# Mutating a nanobody against a NUDIX domain-containing protein

The target is a NUDIX domain-containing protein from Actinomycetes, or possibly one domain of it.

Target sequence: MTEPTRRVASYGVCVSDGALLMVVVTDPTDGQETRTLPGGGVDPLEDPVDTVIREVAEETGRTAQVVRLLGVDSRVIPAHDAVRGVPHQNIGIFYEVSLTDSDRDLRAEASGDTRKPSWIPLDQVTSLRRSGLVDVGRRLLETRPATGHFPDPPCPGDNPLIRH

Starting nanobody, numbered sequentially along its chain: EVQLVESGGGVVQPGGSLRLSCAASGFDISKVLSSWVRQAPGKGPEWVSYIEPDDGSTRYADSVKGRFTISRDNSKNTLYLQMNSLRPEDTALYYCAKPFFIGDDGETILSSQGTLVTVSS

In silico complex, binder last:
Amino acid sequence: MTEPTRRVASYGVCVSDGALLMVVVTDPTDGQETRTLPGGGVDPLEDPVDTVIREVAEETGRTAQVVRLLGVDSRVIPAHDAVRGVPHQNIGIFYEVSLTDSDRDLRAEASGDTRKPSWIPLDQVTSLRRSGLVDVGRRLLETRPATGHFPDPPCPGDNPLIRH
Amino acid sequence: EVQLVESGGGVVQPGGSLRLSCAASGFDISKVLSSWVRQAPGKGPEWVSYIEPDDGSTRYADSVKGRFTISRDNSKNTLYLQMNSLRPEDTALYYCAKPFFIGDDGETILSSQGTLVTVSS
């Protein structure tokens, strides 16, 4: 049996004027778009705080500062849902971030390869096709649990990573 | 719109054969790892086989090695599973799957609805 794989990532939760900073990921195999939080994998030897700042800049063109740690989420894809039949764990570190470069526009799209950064009104987020990590990040920001843990509810449907 | 539509299920006697088909639309099956998964009544899902993009290398669960063959026809954008020497324990809902990527949030499979294979006397 092949050992489970693991990844560490950092995500930024940024709310301004009642809107959440979100980005789009595009599935390279079929072009489907899913909204998520800015963030990504912690590079080798990188500090997770630096990861989220780097990812916000890369994905939105904006400069962020970390306000606080919100929490840590462990998301497991079991073998039967994994592409190659090997279980995978994503350990997500969630930070509240704020933007320090006021009045800068979000990065414009170029050549169709884009993260399409945008501000989404909080009351519209739940109607989007989105990563389940968006809901984890929002609930961590809303409830501020002392442990940094927010148990994700079961996700009904045919994909454990997507909310509708 | 991305779709996976499978066919070829049915009732067959032990020792028999079936060929399942999975027609893909909305993406190019030759560019992705494609797989078959099955779920027997009252059991959890079990990965069965995959075929790699590019070189076409294959992998099989131990329970089906030597009896099942995965293949694809790129001109028809269709994945196949040839099932020989079928046994009662092969009775299951069979569905095909493609990778589904959510960037750095993870990757999982997107599965078809399934076709029932029943192996019984």
């Amino acid at each position: 049996m092949t050992e489970p794989t693991r990844r560490v990532a950092s995500y930024g939760v940024c709310v301004s004027d009642g809107a959440l900073l979100m980005v789009v990921v595009t599935d390279p195999t079929d072009g489907q778009e899913t909204r998520t939080l800015p963030g990504g994998g912690v590079d080798p030897l990188e500090d997770p705080v630096d990861t989220v700042i780097r990812e916000v800049a890369e994905e939105t063109g904006r400069t962020a500062q970390v306000v606080r740690l919100l929490g840590v989420d462990s998301r497991v894809i079991p073998a039967h849902d994994a592409v190659r039949g090997v279980p995978h764990q994503n350990i997500g570190i969630f930070y509240e971030v704020s933007l320090t470069d006021s009045d800068r526009d979000l990065r414009a799209e170029a050549s169709g390869d884009t993260r399409k950064p945008s501000w989404i009104p909080l009351d519209q987020v739940t109607s989007l096709r989105r990563s389940g990590l968006v809901d984890v990040g929002r609930r961590l920001l809303e409830t501020r649990p002392a442990t940094g843990h927010f148990p994700d509810p079961p996700c009904p449907g045919d994909n454990p990573l997507i909310r509708h | 719109e991305v779709q996976l539509v499978e066919s070829g299920g049915g009732v067959v006697q032990p020792g028999g054969s079936l060929r399942l088909s999975c027609a893909a639309s909305g993406f190019d099956i030759s560019k992705v790892l494609s797989s078959w998964v099955r779920q027997a009544p009252g059991k959890g899902p079990e990965w069965v086989s995959y075929i790699e993009p590019d070189d076409g290398s294959t992998r099989y669960a131990d329970s089906v090695k030597g009896r099942f063959t995965i293949s694809r026809d790129n001109s028809k954008n269709t994945l196949y599973l040839q099932m020989n020497s079928l046994r009662p324990e092969d009775t299951a809902l069979y569905y095909c799957a493609k990778p589904f990527f959510i960037g750095d949030d993870g990757e999982t499979i997107l599965s078809s609805q399934g076709t029932l294979v029943t192996v019984s006397s």

All structures and outcomes described here are computed predictions, and none has been measured.

1. With Y50L/F101L/E107R, the binder is predicted to bind far less avidly. In the starting design, our first baseline, Y50 rests against target R84, E107 meets target V83, and F101 touches target P28 while its backbone hydrogen-bonds to target D27. The candidate cannot be placed reliably on the target. Losing two aromatic rings may matter, but no single mutation can be blamed, and the baseline stays.

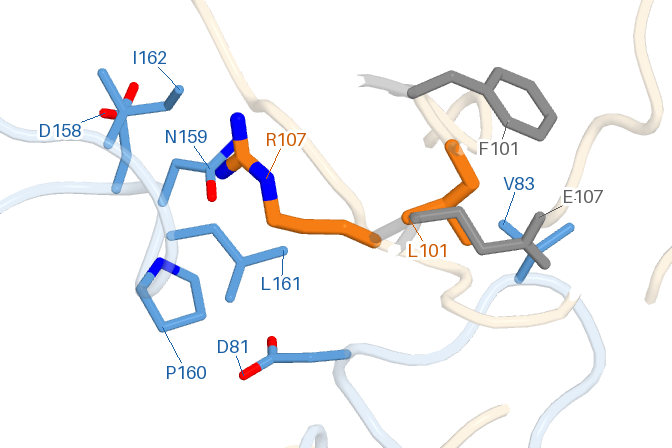
Binder E107R and F101L are overlaid on the baseline pose near target D81, V83 and L161, with old side chains gray, new ones orange and target residues blue. Throughout, dashed lines are the polar contacts of just the one model drawn; some don't hold up in repeat predictions, and the text doesn't count them.

2. Introduced into this binder, F100V/F101Y/G106E is a predicted improvement for binding. V100 gives up the packing of F100 against target N159 and I162, while Y101 keeps its predecessor's contacts and adds target T29. Where G106 only grazed target L161, E106 lies against target V83 and H88 and forms hydrogen bonds with V83 and N90. Filling that space plausibly helps, though the mutations are tested together. This candidate becomes the baseline.

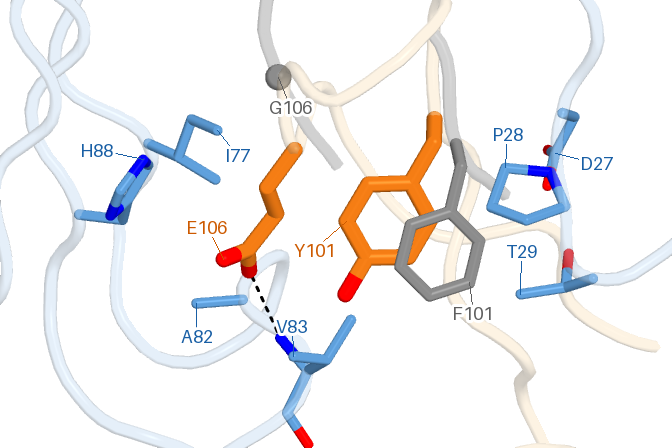
Binder F101Y and G106E appear with target D27, P28, T29, V83 and H88.

3. As long as I102Y is included, the binder is expected to underperform the baseline. I102 nestles among target V25, T34, S131 and I162. Tyrosine keeps T34 and I162 and reaches target L161, but leaves V25 and S131. A branched aliphatic side chain seems to fit this spot better than a long, flat ring, so I102 stays.

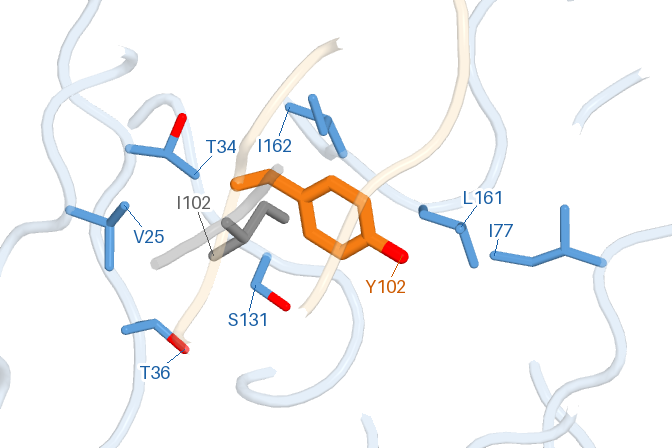
Binder I102Y is shown among target V25, T34, S131, L161 and I162.

4. With E52D/D104I/T108P, modelled binding is far weaker, and no dependable pose emerges. In the baseline, E52 forms a salt bridge with target R84, while D104 brushes target R7 and T108 brushes target I77 and D81. The shorter aspartate might fall short of the arginine, and proline might distort the binding loop, but neither idea is tested separately. The set is dropped.

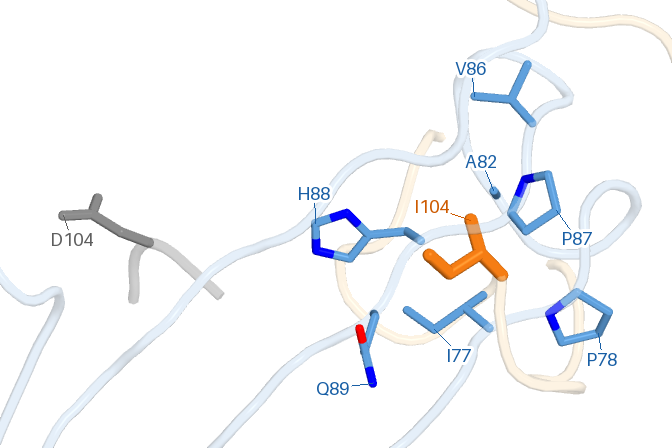
Binder D104I is overlaid on the baseline pose, with target I77, A82 and H88 drawn.

5. Y101F is computed to be an essentially neutral change for binding. Phenylalanine preserves the backbone hydrogen bond to target D27 and the packing against target P28 and T29, and it also leans on D27. The tyrosine hydroxyl therefore appears dispensable. With nothing clearly gained, the baseline keeps Y101.

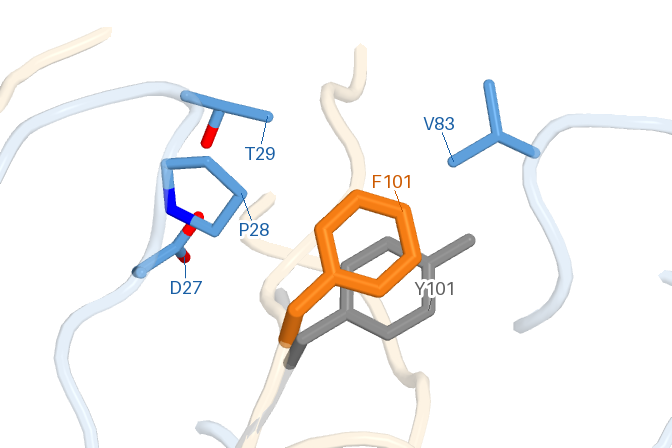
Binder Y101F sits beside target D27, P28 and T29.

6. As long as D28T is included, the binder is predicted to outbind the baseline. Neither residue at binder position 28 makes a lasting contact with the target. Elsewhere, the binder's D104 gains a backbone hydrogen bond to target R7, and its E106 trades target V83 and H88 for S131 and L133. The effect may be indirect, and the contacts do not explain how it arises. D28T is carried forward.

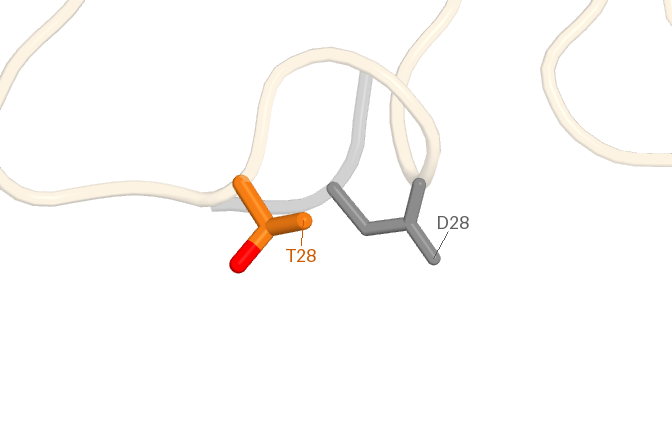
Binder D28T is shown with no target residue near enough to draw.

7. With T108I, the binder is expected to hold the target less tightly. T108 hydrogen-bonds to the backbone of target D81 and touches target L161. Isoleucine spreads across target I77, D81, N159, P160 and L161, but has no hydroxyl to make that bond, and binder I102 loses target V25. Broader packing apparently fails to repay these losses, so T108 remains.

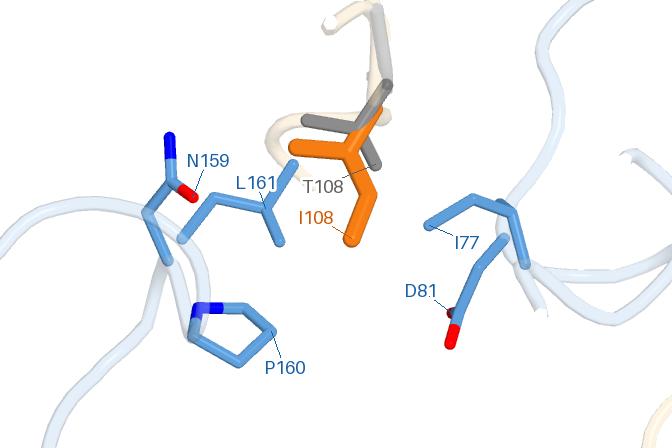
Binder T108I appears with target I77, D81, N159, P160 and L161.

8. Introduced together, I102Q/D104Q/D105F is a large predicted setback that leaves the binder without a credible pose. In the baseline, I102 fills a partly hydrophobic patch including target V25, L161 and I162. The D104 backbone hydrogen-bonds to target R7, and D105 lies against R7 and hydrogen-bonds to target Y11. Making the first residue polar and removing negative charge near the arginine could both hurt. The baseline is unchanged.

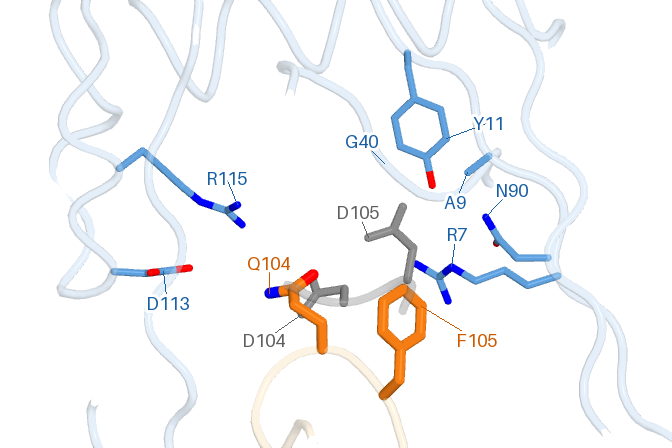
Binder D104Q and D105F are overlaid on the baseline pose near target R7, Y11 and N90.

9. Provided it carries L33P, the binder is modelled to outbind the baseline. L33 touches only target R84, whereas proline meets both V83 and R84. Binder S35 and W47 also engage this target loop, with W47 hydrogen-bonding to the backbone of V83, although some contacts elsewhere are lost. The compact, rigid proline may let the loop settle closer to the nanobody. L33P joins the baseline.

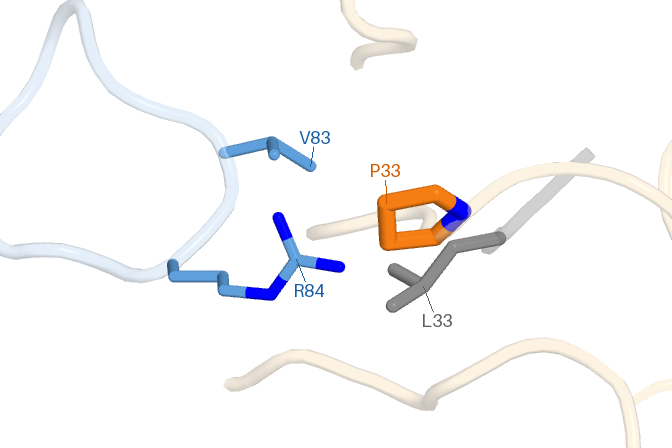
Binder L33P faces target V83 and R84.

10. With V100Y/E106G/T108P, predicted binding falls sharply. V100 only skims the target, while Y100 hydrogen-bonds to target Q32 and R129 and packs against N159 and I162. However, G106 loses the light contacts of E106 with target N90, S131 and L133, and P108 gives up the packing of T108 against target L161. Glycine and proline may change the loop's shape enough to outweigh the new bonds. None of these mutations is kept.

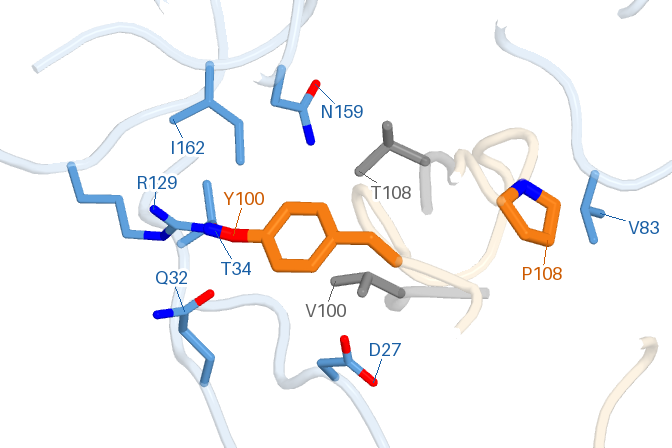
Binder T108P and V100Y appear near target Q32, V83, R129 and I162, with the old binder overlaid on the new pose.

11. Introduced into this binder, E107Q/I109L improves computed binding. E107 makes only glancing contacts, whereas Q107 settles against target L161 and I162. L109 retains the packing of I109 against target D81, A82 and V83 and adds a hydrogen bond between its backbone and that of D81. A neutral amide may suit hydrophobic neighbours better than a charge, and leucine may ease the backbone pairing, but their shares cannot be separated. Both enter the baseline.

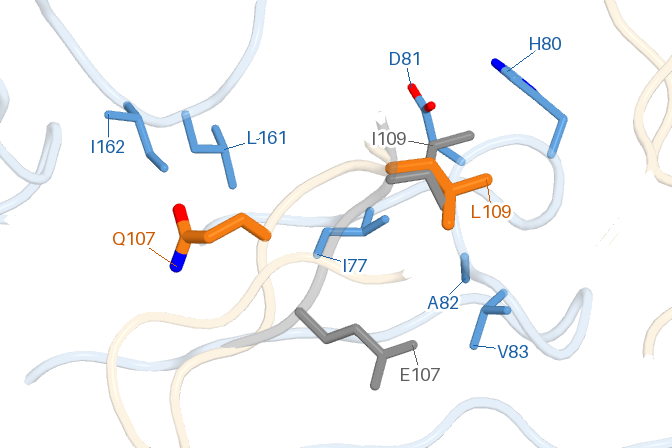
Binder I109L and E107Q are shown with target D81, A82, V83, L161 and I162.

12. As long as Y101K is present, the binder is expected to trail the baseline. Lysine keeps the backbone hydrogen bond to target D27 and the contact with T29, and also touches target P28, so the local contacts show no obvious loss. A ring may simply cover this target loop better than a flexible, charged chain, in keeping with the tolerance for phenylalanine. Y101 is retained.

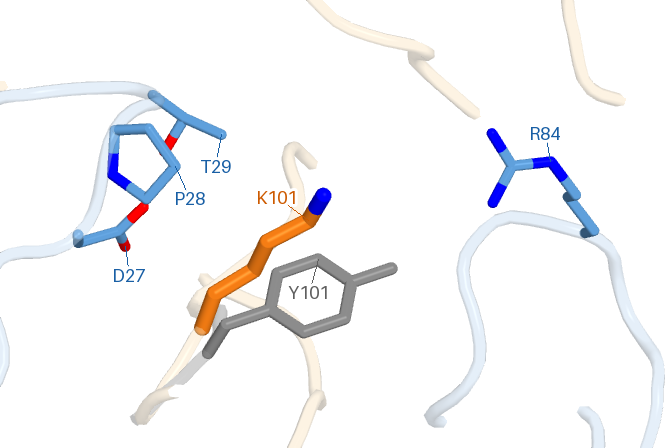
Binder Y101K lies alongside target D27, P28 and T29.

13. With V100F/T108I, the binder is predicted to bind much less avidly. F100, like the valine, makes little contact. T108 rests on target I77 and D81, but I108 pairs with the D81 backbone and packs against D81, A82 and V83, the role binder L109 plays in the baseline. The pose shifts, and binder S35 and P45 lose target V83 and H80, respectively. The binding loop may have slipped out of register, and the pair is discarded.

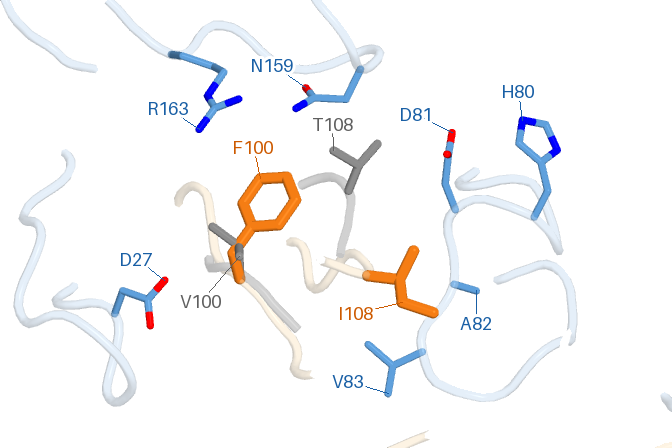
Binder T108I and V100F appear near target D27, D81, A82 and V83, with the old binder overlaid on the new pose.

14. On its own, Y50W is a major setback for modelled binding. Either ring lies against target R84, but with tryptophan the binder moves: its V2 and F27 lose target D30, and its V32 loses target T29. The bulkier ring probably cannot fit without disturbing distant parts of the interface. The baseline keeps Y50.

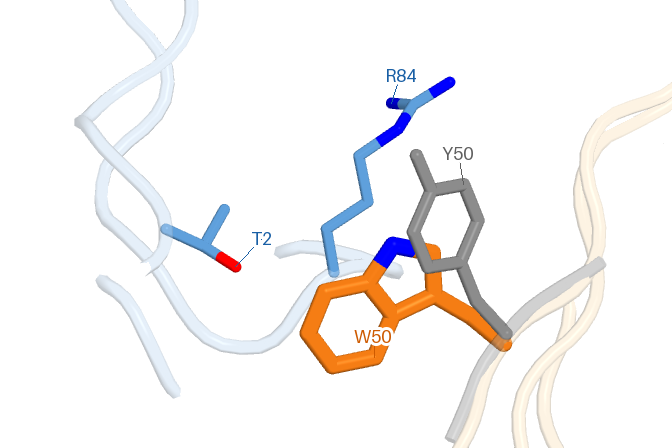
Binder Y50W is shown with target T2 and R84, with the old binder overlaid on the new pose.

15. While it carries Y101N/D104M, the binder is expected to fall far behind the baseline. N101 keeps the backbone hydrogen bond to target D27 but touches target P28 in place of T29. D104 grazes target R7, whereas methionine finds no stable partner, and binder I102 loses target V25 and T36. The missing ring, the missing charge or both could be responsible. Neither mutation is adopted.

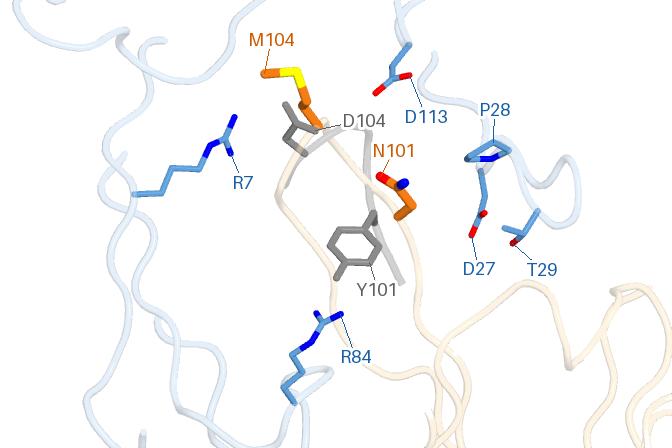
Binder D104M and Y101N appear with target R7, D27, P28 and T29.

16. With V32Y, the binder's predicted grip on the target is far weaker. Tyrosine retains the valine's contact with target T29 and even adds a hydrogen bond to the backbone of target P28. Elsewhere, binder I102 loses target T36 and binder E106 loses target I77. Crowding is possible, but these modest changes do not explain so large a drop. V32 stays.

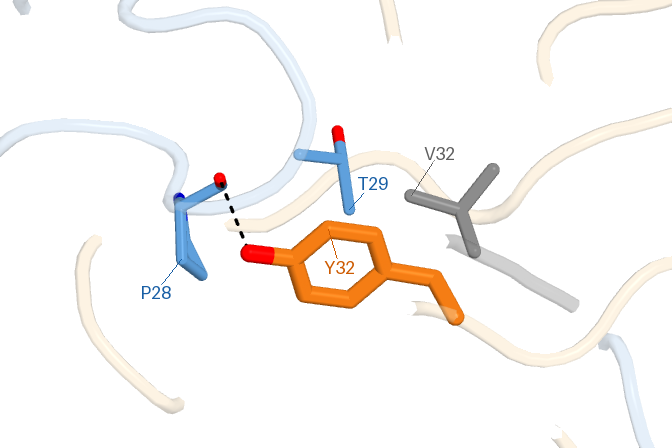
Binder V32Y sits next to target P28 and T29.

17. Introduced into this binder, G103S is a setback for computed binding. Glycine lightly touches target V25, T26 and P28, and serine just as lightly touches target R7 and V25. Next door, however, binder I102 loses target V25 and T34. Glycine may permit a backbone turn that seats the isoleucine, and it is retained.

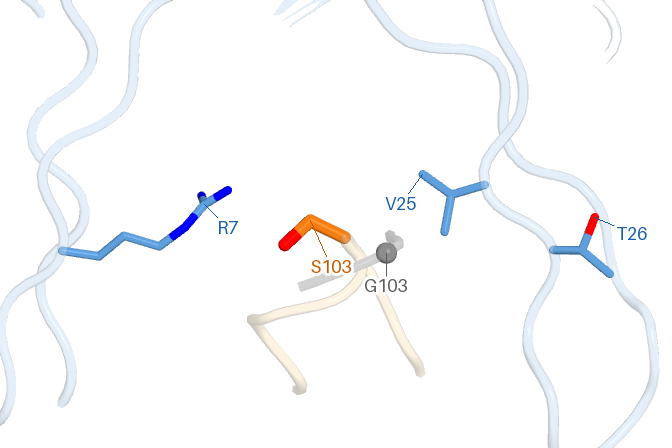
Binder G103S is shown near target R7, V25 and T26.

The best design overall is candidate 11, which carries D28T/L33P/F100V/F101Y/G106E/E107Q/I109L. It is predicted to bind far better than the starting nanobody, and its interface is modelled with confidence.

Final sequence: EVQLVESGGGVVQPGGSLRLSCAASGFTISKVPSSWVRQAPGKGPEWVSYIEPDDGSTRYADSVKGRFTISRDNSKNTLYLQMNSLRPEDTALYYCAKPVYIGDDEQTLLSSQGTLVTVSS

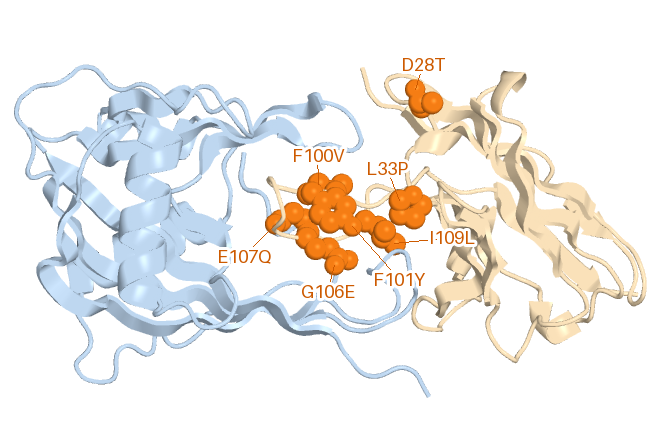
The whole final complex shows the target in pale blue and the binder in pale orange, with side chains that differ from the start as orange spheres.

The predictions favor a binder that holds two target loops, D27 to D30 and H80 to G85. At the first, they favor a small V32, a K98 that forms a salt bridge with target D30, and either tyrosine or phenylalanine at binder position 101. At the second, binder P33, S35, W47 and Y50 gather around target V83 and R84, binder E52 balances the arginine's charge, and binder L109 pairs its backbone with that of target D81.

Along the binder's long loop, the preferred pattern is a branched hydrophobic I102 against target V25, T34 and I162, followed by glycine at 103, with threonine at 108. The best design also sets an acidic D105 against target R7, E106 against target I77 and H88, and a neutral Q107 against target L161 and I162. These last choices, like E52, V100, D104 and L109, are tested only in combinations. Threonine at binder position 28 is favored despite lacking a steady contact.

The predictions argue against bulkier rings at binder positions 32, 50 and 102, lysine at 101, serine at 103 and isoleucine at 108. Combinations that replace D104 or put proline at 108 also fare poorly. Extra contacts at a mutated position are an unreliable guide here, so judge each mutation by how the whole modelled interface responds.